The target is the UPF0122 protein GX834_04245 from a Clostridiaceae bacterium.

Target sequence: MNEMIDPESKHLHICTLLDFYGSLLNDKQREMMTLFYYEDLSLFEISQIKNVSRQAVNSGVHRAVLKLEEFDRELNLVEIFSRNEVLKARLEGAIARSSWPEVEQVLSDWQEVEEPGKGIER

Starting minibinder: FAEFVREVKRALPELSKQLRDGVRALIAAGTSPDDIILFVDTFSEGAYNYIMSLPREYGERMRQ

In silico complex, binder last:
């Protein structure tokens, strides 16, 4: 995943944060973020809709992004669910092959990821 | 907010355990691979939706 370099990767990352944590924002913040990140409206277009200055929109969006990033520093859901998607794909592959020893290995690895240091293998 | 964080961190391992136990039970019951995969997908979506409902519950307190 190339989410660090390009502005579009940062945009997608913030959309992911908004998916996870948007309900923690108040209604005003959530609407503004929806217009900017999901609807791709410009700061100017949003300022006309909300009847505020372009600077006010920019500041509101920036503060909301900082809040979302703060939530993820505490919860780490973006990383956890990304990691779990990989584990789920491995699990489903092993099930599709009817490889039950491999299924047990994936289940054990999944438990170890959630409880580091309690795992037995590796 | 601290209570919300603590509940999420407690709930995720429990949901993972339920998934793992469910897969094992379905294998033991002789369930077809396709149906086990459907369970994995369906349970994972339900777990995601549960976790996502928690911010809404605590968001009322954190509006300020």
């Amino acid at each position: 995943m190339n989410e660090m370099i390009d502005p579009e990767s940062k945009h997608l990352h913030i959309c992911t944060l908004l998916d996870f944590y948007g309900s923690l924002l108040n209604d005003k913040q959530r609407e503004m973020m929806t217009l900017f990140y999901y609807e791709d409206l410009s700061l100017f277009e949003i300022s006309q809709i909300k009847n505020v200055s372009r600077q006010a929109v920019n500041s509101g969006v920036h503060r909301a992004v900082l809040k979302l990033e703060e939530f993820d520093r505490e919860l780490n859901l973006v990383e956890i669910f990304s990691r779990n998607e990989v584990l789920k794909a491995r699990l489903e592959g092993a099930i599709a092959r009817s490889s039950w020893p491999e299924v047990e290995q994936v289940l054990s690895d999944w438990q170890e990821v959630e409880e580091p240091g309690k795992g037995i293998e590796r | 907010f601290a209570e919300f964080v603590r509940e999420v961190k407690r709930a995720l391992p429990e949901l993972s355990k339920q998934l793992r136990d469910g897969v094992r039970a379905l294998i033991a019951a002789g369930t077809s691979p396709d149906d086990i995969i459907l369970f994995v997908d369906t349970f994972s979506e339900g777990a995601y939706n549960y976790i996502m409902s928690l911010p809404r519950e605590y968001g009322e307190r954190m509006r300020q």

All structures and effects on binding described here are a model's predictions, plausible guesses rather than measurements.

## Variant 1: M62A

M62A, near the end of the binder's second helix, is predicted to be harmless. Neither methionine nor alanine keeps a lasting contact with the target. Elsewhere, binder F1 picks up target L75 while binder I51 lets go of target L77. The starting design remains the baseline.

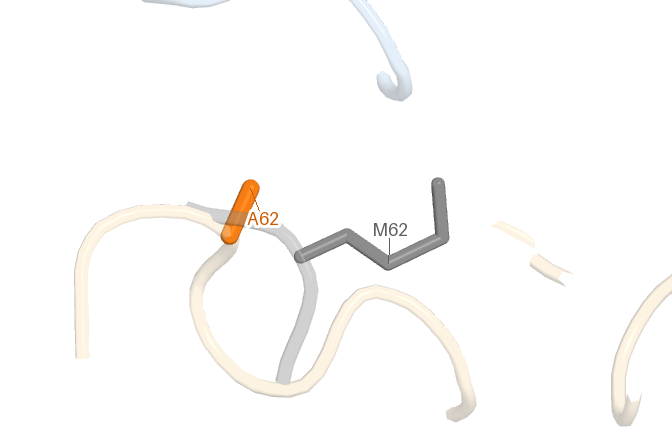
M62A, with the old binder overlaid on the new pose, the old side chain gray and the new one orange; target residues, blue in close-ups, are too distant to appear. Here and below, any dashes link polar atoms that lie close in one sampled model; the text follows the consensus of the predictions, so the two can differ.

## Variant 2: R20W

Computed binding holds steady with R20W, in the first helix. The arginine lies against target L107 and Q111, and tryptophan keeps both while reaching W110 and E114. Covering more of this target helix with a large ring brings no clear benefit, so arginine stays.

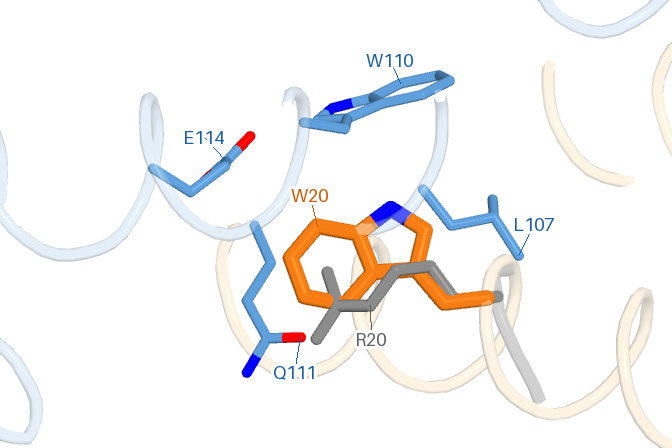
R20W beside target L107, W110, Q111 and E114.

## Variant 3: R63W

R63W, at the binder's C-terminal end, is computed to be neutral. Arginine has no stable partner in this baseline, whereas tryptophan settles against target L24, L25 and N26. These added contacts do not translate into a better design, and the mutation is dropped.

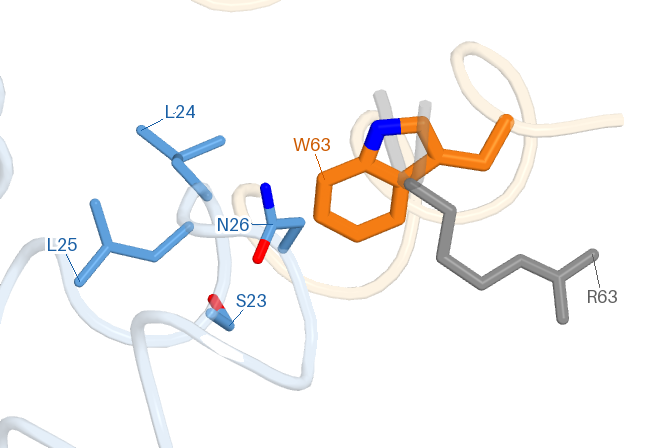
R63W with target S23, L24, L25 and N26, the old binder overlaid on the new pose.

## Variant 4: D34A

The D34A variant is neither a better nor a poorer predicted binder. This position, early in the second helix, does not engage the target as either aspartate or alanine, which probably explains why its negative charge is dispensable. The baseline is unchanged.

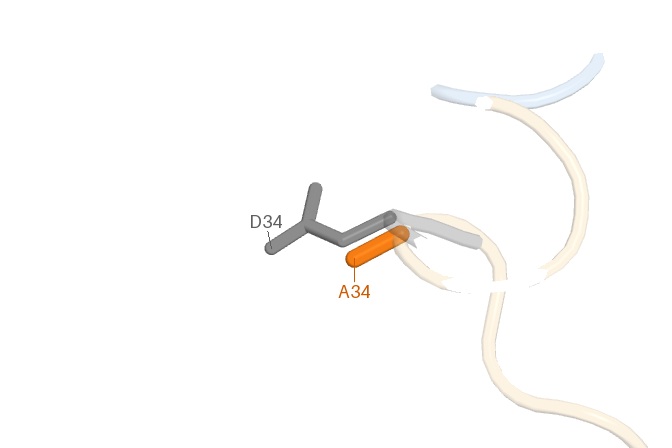
D34A, with no target residue near enough to draw.

## Variant 5: Q18E

With Q18E, computed binding goes up. The mutation replaces a neutral amide in the first helix with a similarly sized carboxylate, yet neither side chain holds a contact with the target.

The one gain is elsewhere: binder R63 now hydrogen bonds to the backbone of target S23. A subtle shift in the pose may be responsible, but the local contacts do not explain it. Q18E is carried forward in the new baseline.

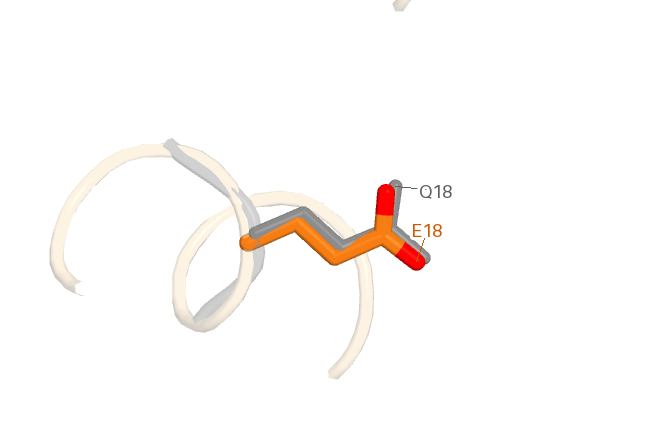
Q18E, with no target residue within drawing distance.

## Variant 6: M62A on the Q18E baseline

With Q18E in place, M62A is predicted to be harmful. Position 62 still has no regular target partner, but other contacts rearrange. Binder K9 trades its hydrogen bond to the backbone of target E74 for a salt bridge with that residue, binder R20 loses its salt bridge to target E114, and binder Y58 leaves target L24.

New packing of binder F1 against target L24, and binder S16 against target E114, apparently fails to compensate. The methionine is kept, and the lesson is that a mutation tolerated in one background can be costly in another.

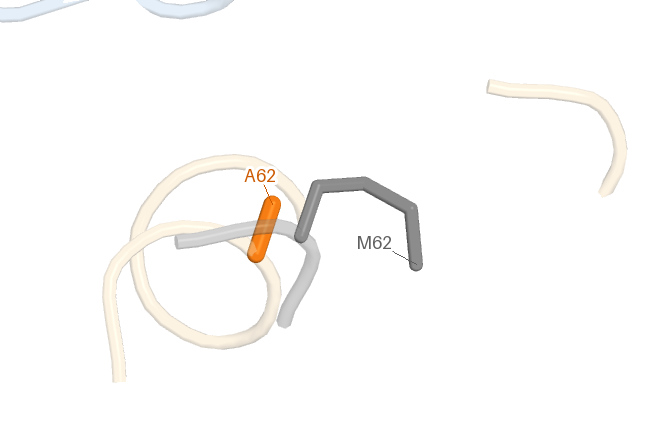
M62A in the Q18E background, with no target residue close enough to show.

## Variant 7: R63S

R63S makes a poorer predicted binder. In the current baseline, the arginine hydrogen bonds to the backbone of target S23 and L25 and forms a salt bridge with D27, despite the nearby positive charge of target R30. Serine, short and uncharged, keeps none of these interactions.

Binder K9 also loses its bond to the target E74 backbone, and binder Y58 loses target L24. Arginine stays. It was replaceable by tryptophan before Q18E, but it seems to matter now that it is engaged.

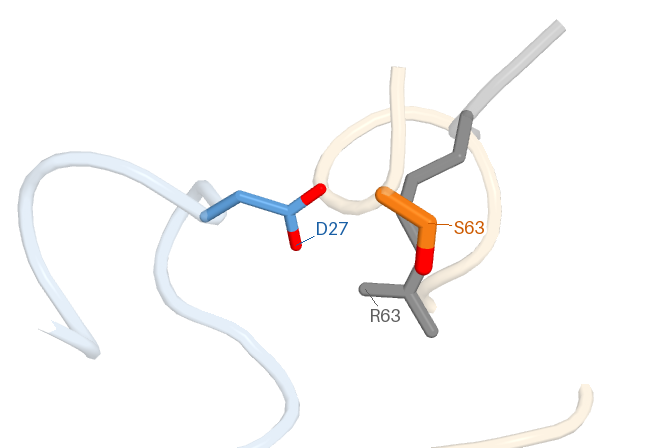
R63S and target D27, with the old binder overlaid on the new pose.

## Variant 8: S16E

S16E, in the middle of the first helix, is computed to be unfavorable. The serine hydrogen bonds to target E114. Glutamate finds a salt bridge with target R83 and a hydrogen bond with N84, but it also presses a negative charge against E114.

Turning a hydrogen bond into a repulsion plausibly outweighs the new pairings. Farther away, binder P55 and R63 lose their hydrogen bonds to target S23, and binder Y58 slips off target L24. The baseline keeps its serine.

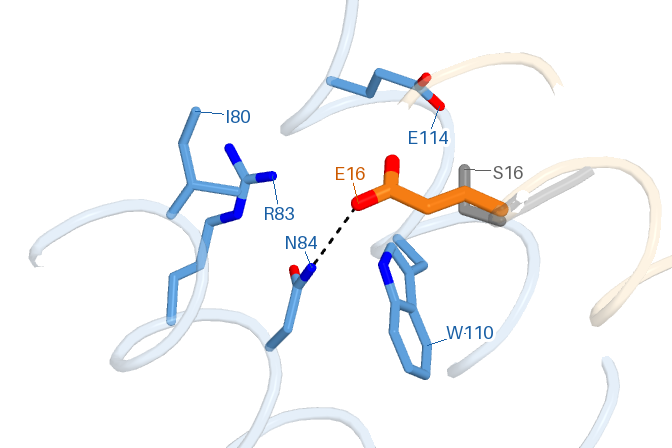
S16E among target I80, R83, N84, W110 and E114.

## Variant 9: D41E

Computed binding is about the same after D41E. The aspartate, in the second helix, forms a salt bridge with target K88 while sitting near the like-charged E92. Glutamate is one carbon longer and adds some contact with E92, but preserves the same mix of attraction and repulsion. It is not adopted.

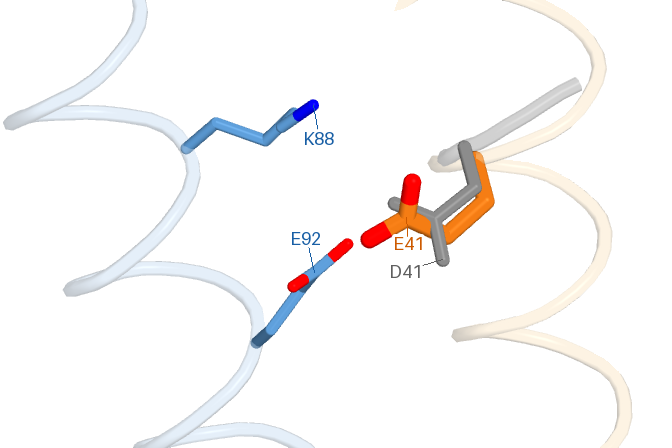
D41E next to target K88 and E92.

## Variant 10: V8A

V8A sends computed binding down. The valine, early in the first helix, makes a hydrophobic contact with target L75, which alanine only grazes. Binder F1 gains target L24, while binder K9 loses its hydrogen bond to the target E74 backbone. Valine's two extra methyl groups probably keep this end of the helix snug against the target, and V8 is retained.

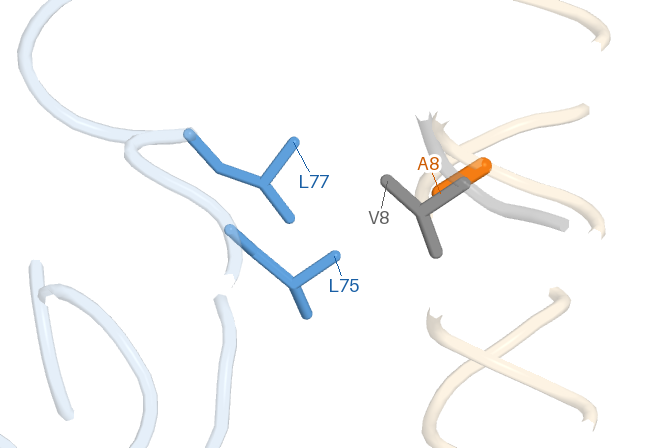
V8A facing target L75 and L77.

## Variant 11: I37A

I37A is predicted to be harmless. Isoleucine at this second-helix position rests against target E92, I95 and A96, while alanine just brushes I95. Binder P33 gains target W100, binder V40 loses target E92, and the salt bridge from binder R63 to target D27 disappears.

The comparison with V8A is useful: a side chain with several partners can be easier to trim than one with a narrow footprint. The new P33 contact may offset part of the loss. With nothing gained overall, the baseline stands.

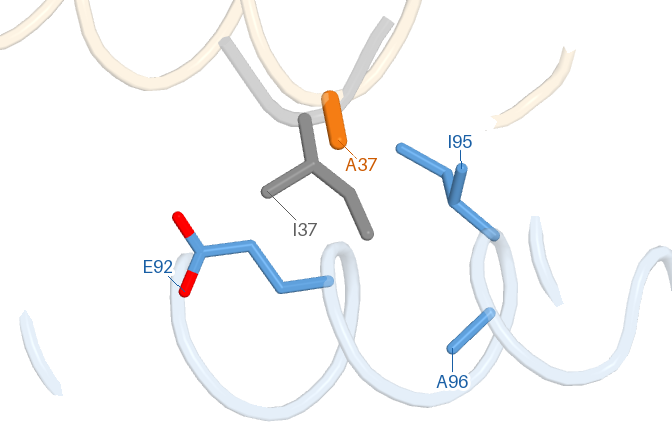
I37A alongside target E92, I95 and A96.

## Variant 12: V40P

The V40P variant is a far poorer predicted binder. Valine sits against target K88, L91 and E92, and proline loses K88. The damage spreads, as binder L12 separates from target I80 and F81 and binder R63 loses its bond to the target S23 backbone.

Proline lacks the backbone NH needed for helical hydrogen bonding, so a distorted second helix is a likelier cause than the small local loss. The mutation is discarded.

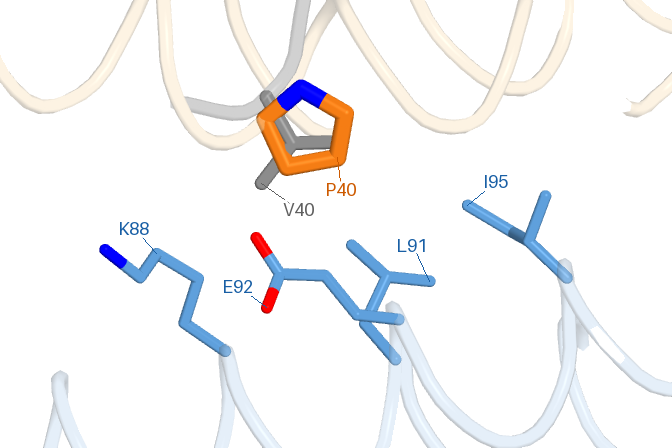
V40P with target K88, L91, E92 and I95.

## Variant 13: R24V

R24V is computed to be strongly unfavorable. The arginine, late in the first helix, forms a salt bridge with target E104 and lies along L107. With valine, the binder can no longer be placed reliably on the target, so there are no new contacts to interpret.

Valine has neither the charge nor the reach for that salt bridge, and its branched side chain is less suited to a helix. Either drawback could contribute. R24 remains in the baseline.

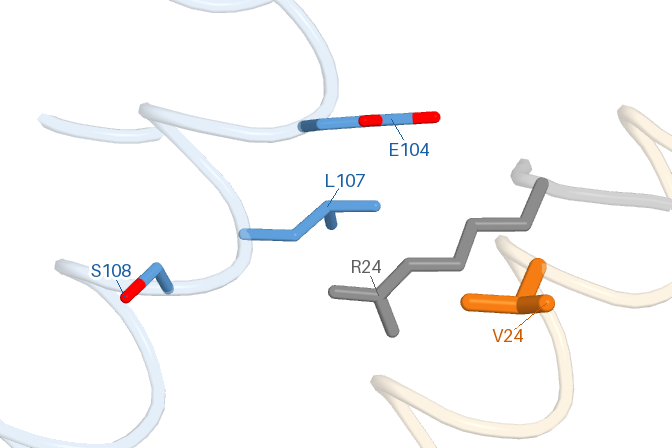
R24V near target E104, L107 and S108.

## Variant 14: D41H

D41H leaves computed binding essentially unchanged. Histidine gives up the salt bridge with target K88 and only skims E92, but it also removes the acid-to-acid repulsion there, so the two effects may cancel. Binder R20 gains target W110, and binder I37 loses target E92. The aspartate stays.

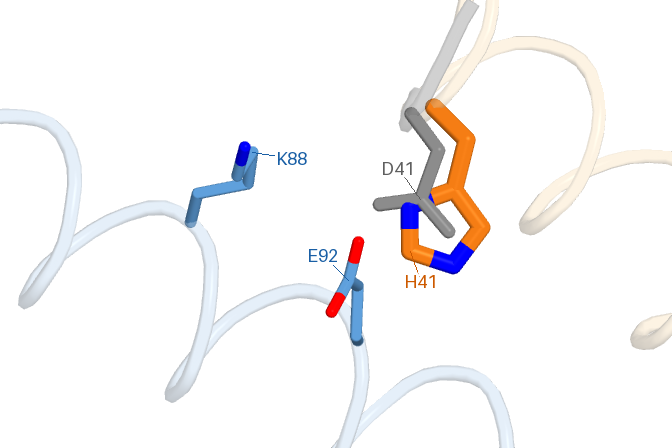
D41H beside target K88 and E92.

## Variant 15: Y58W

Y58W, late in the second helix, is predicted to be harmful. Tyrosine leans on target L24, whereas the larger tryptophan hardly meets it. Binder R63 also loses its hydrogen bond to the target S23 backbone. The bulkier ring may fit poorly and unsettle the end of the helix, and the mutation is not kept.

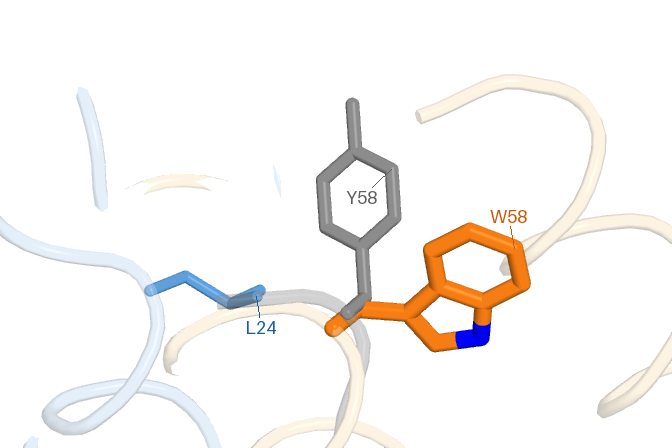
Y58W and target L24.

## Variant 16: P55L

P55L yields a better predicted binder. The proline contacts target L24 and makes a backbone hydrogen bond to target S23. Leucine keeps the L24 contact without that bond. Binder R56 also loses its backbone bond to S23, binder F4 and Y58 come off L24, and binder K9 gains target L75.

The improvement thus comes despite lost contacts. Leucine may cover target L24 well enough to stand in for the aromatic rings, and removing a proline probably steadies the second helix. P55L joins Q18E in the baseline.

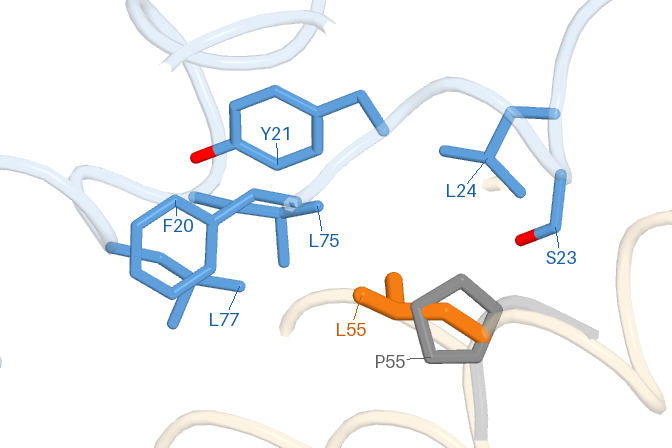
P55L surrounded by target F20, Y21, S23, L24, L75 and L77.

## Variant 17: D41R

Reversing a charge with D41R is computed to be neutral. Aspartate pairs with target K88, while arginine instead lies against target E92 and forms a salt bridge with it. Binder V40 loses its own contact with E92. Because the target offers both charges here, either sign can apparently find a partner, and the histidine result suggests that neither pairing is essential. The baseline keeps D41.

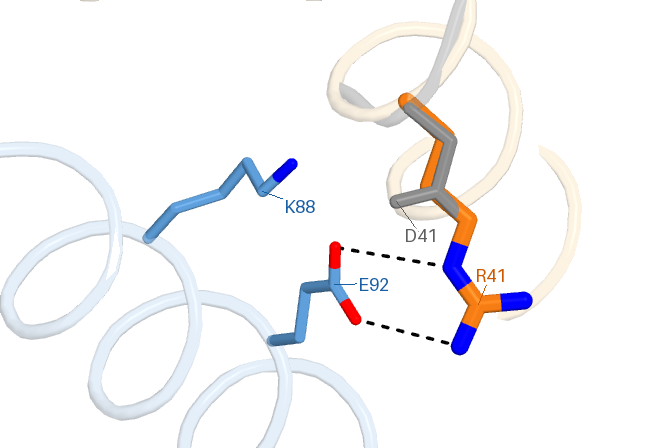
D41R with target K88 and E92.

## What the target wants

The best design is Q18E/P55L, a far better predicted binder than the starting sequence, with a confidently modelled interface.

Final sequence: FAEFVREVKRALPELSKELRDGVRALIAAGTSPDDIILFVDTFSEGAYNYIMSLLREYGERMRQ

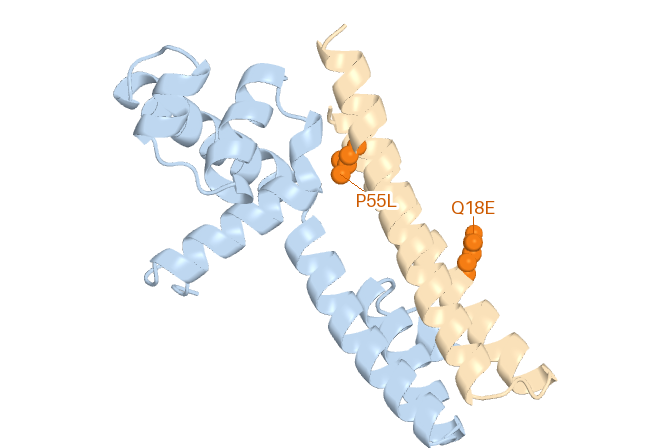
The whole final complex, with the target pale blue, the binder pale orange and the Q18E/P55L side chains as orange spheres.

The predictions favor two intact binder helices presenting a long hydrophobic face. On the first, V8 needs more bulk than alanine to meet target L75. On the second, leucine is preferred to proline at position 55, against target L24, and tyrosine to tryptophan at 58, at least while 55 is proline. Other modelled contacts were never tested by mutation: binder L12, Y48, I51 and M52 cover the target's F20, L77, I80 and F81 patch, while binder L19, V23, I27 and I36 line target I95, W100, V103, L107 and W110.

Around that face, the predictions favor specific polar side chains: arginine at binder position 24 for target E104, a small hydrogen bond donor at 16 for target E114, and arginine at 63 for the backbone around target S23. The hydrogen bonds from binder R63 to target S23 and from binder K9 to target E74 each vanish in several poorer variants, so they look worth preserving. Glutamate is also favored at binder position 18, although it has no direct partner.

Binder position 41 accepts either charge, 37 tolerates alanine and 20 tolerates tryptophan, all without a predicted gain. The changes to avoid, by these predictions, are proline within the second helix, valine in place of R24, an acid facing target E114, and trimming binder V8, M62 or R63 once Q18E is present.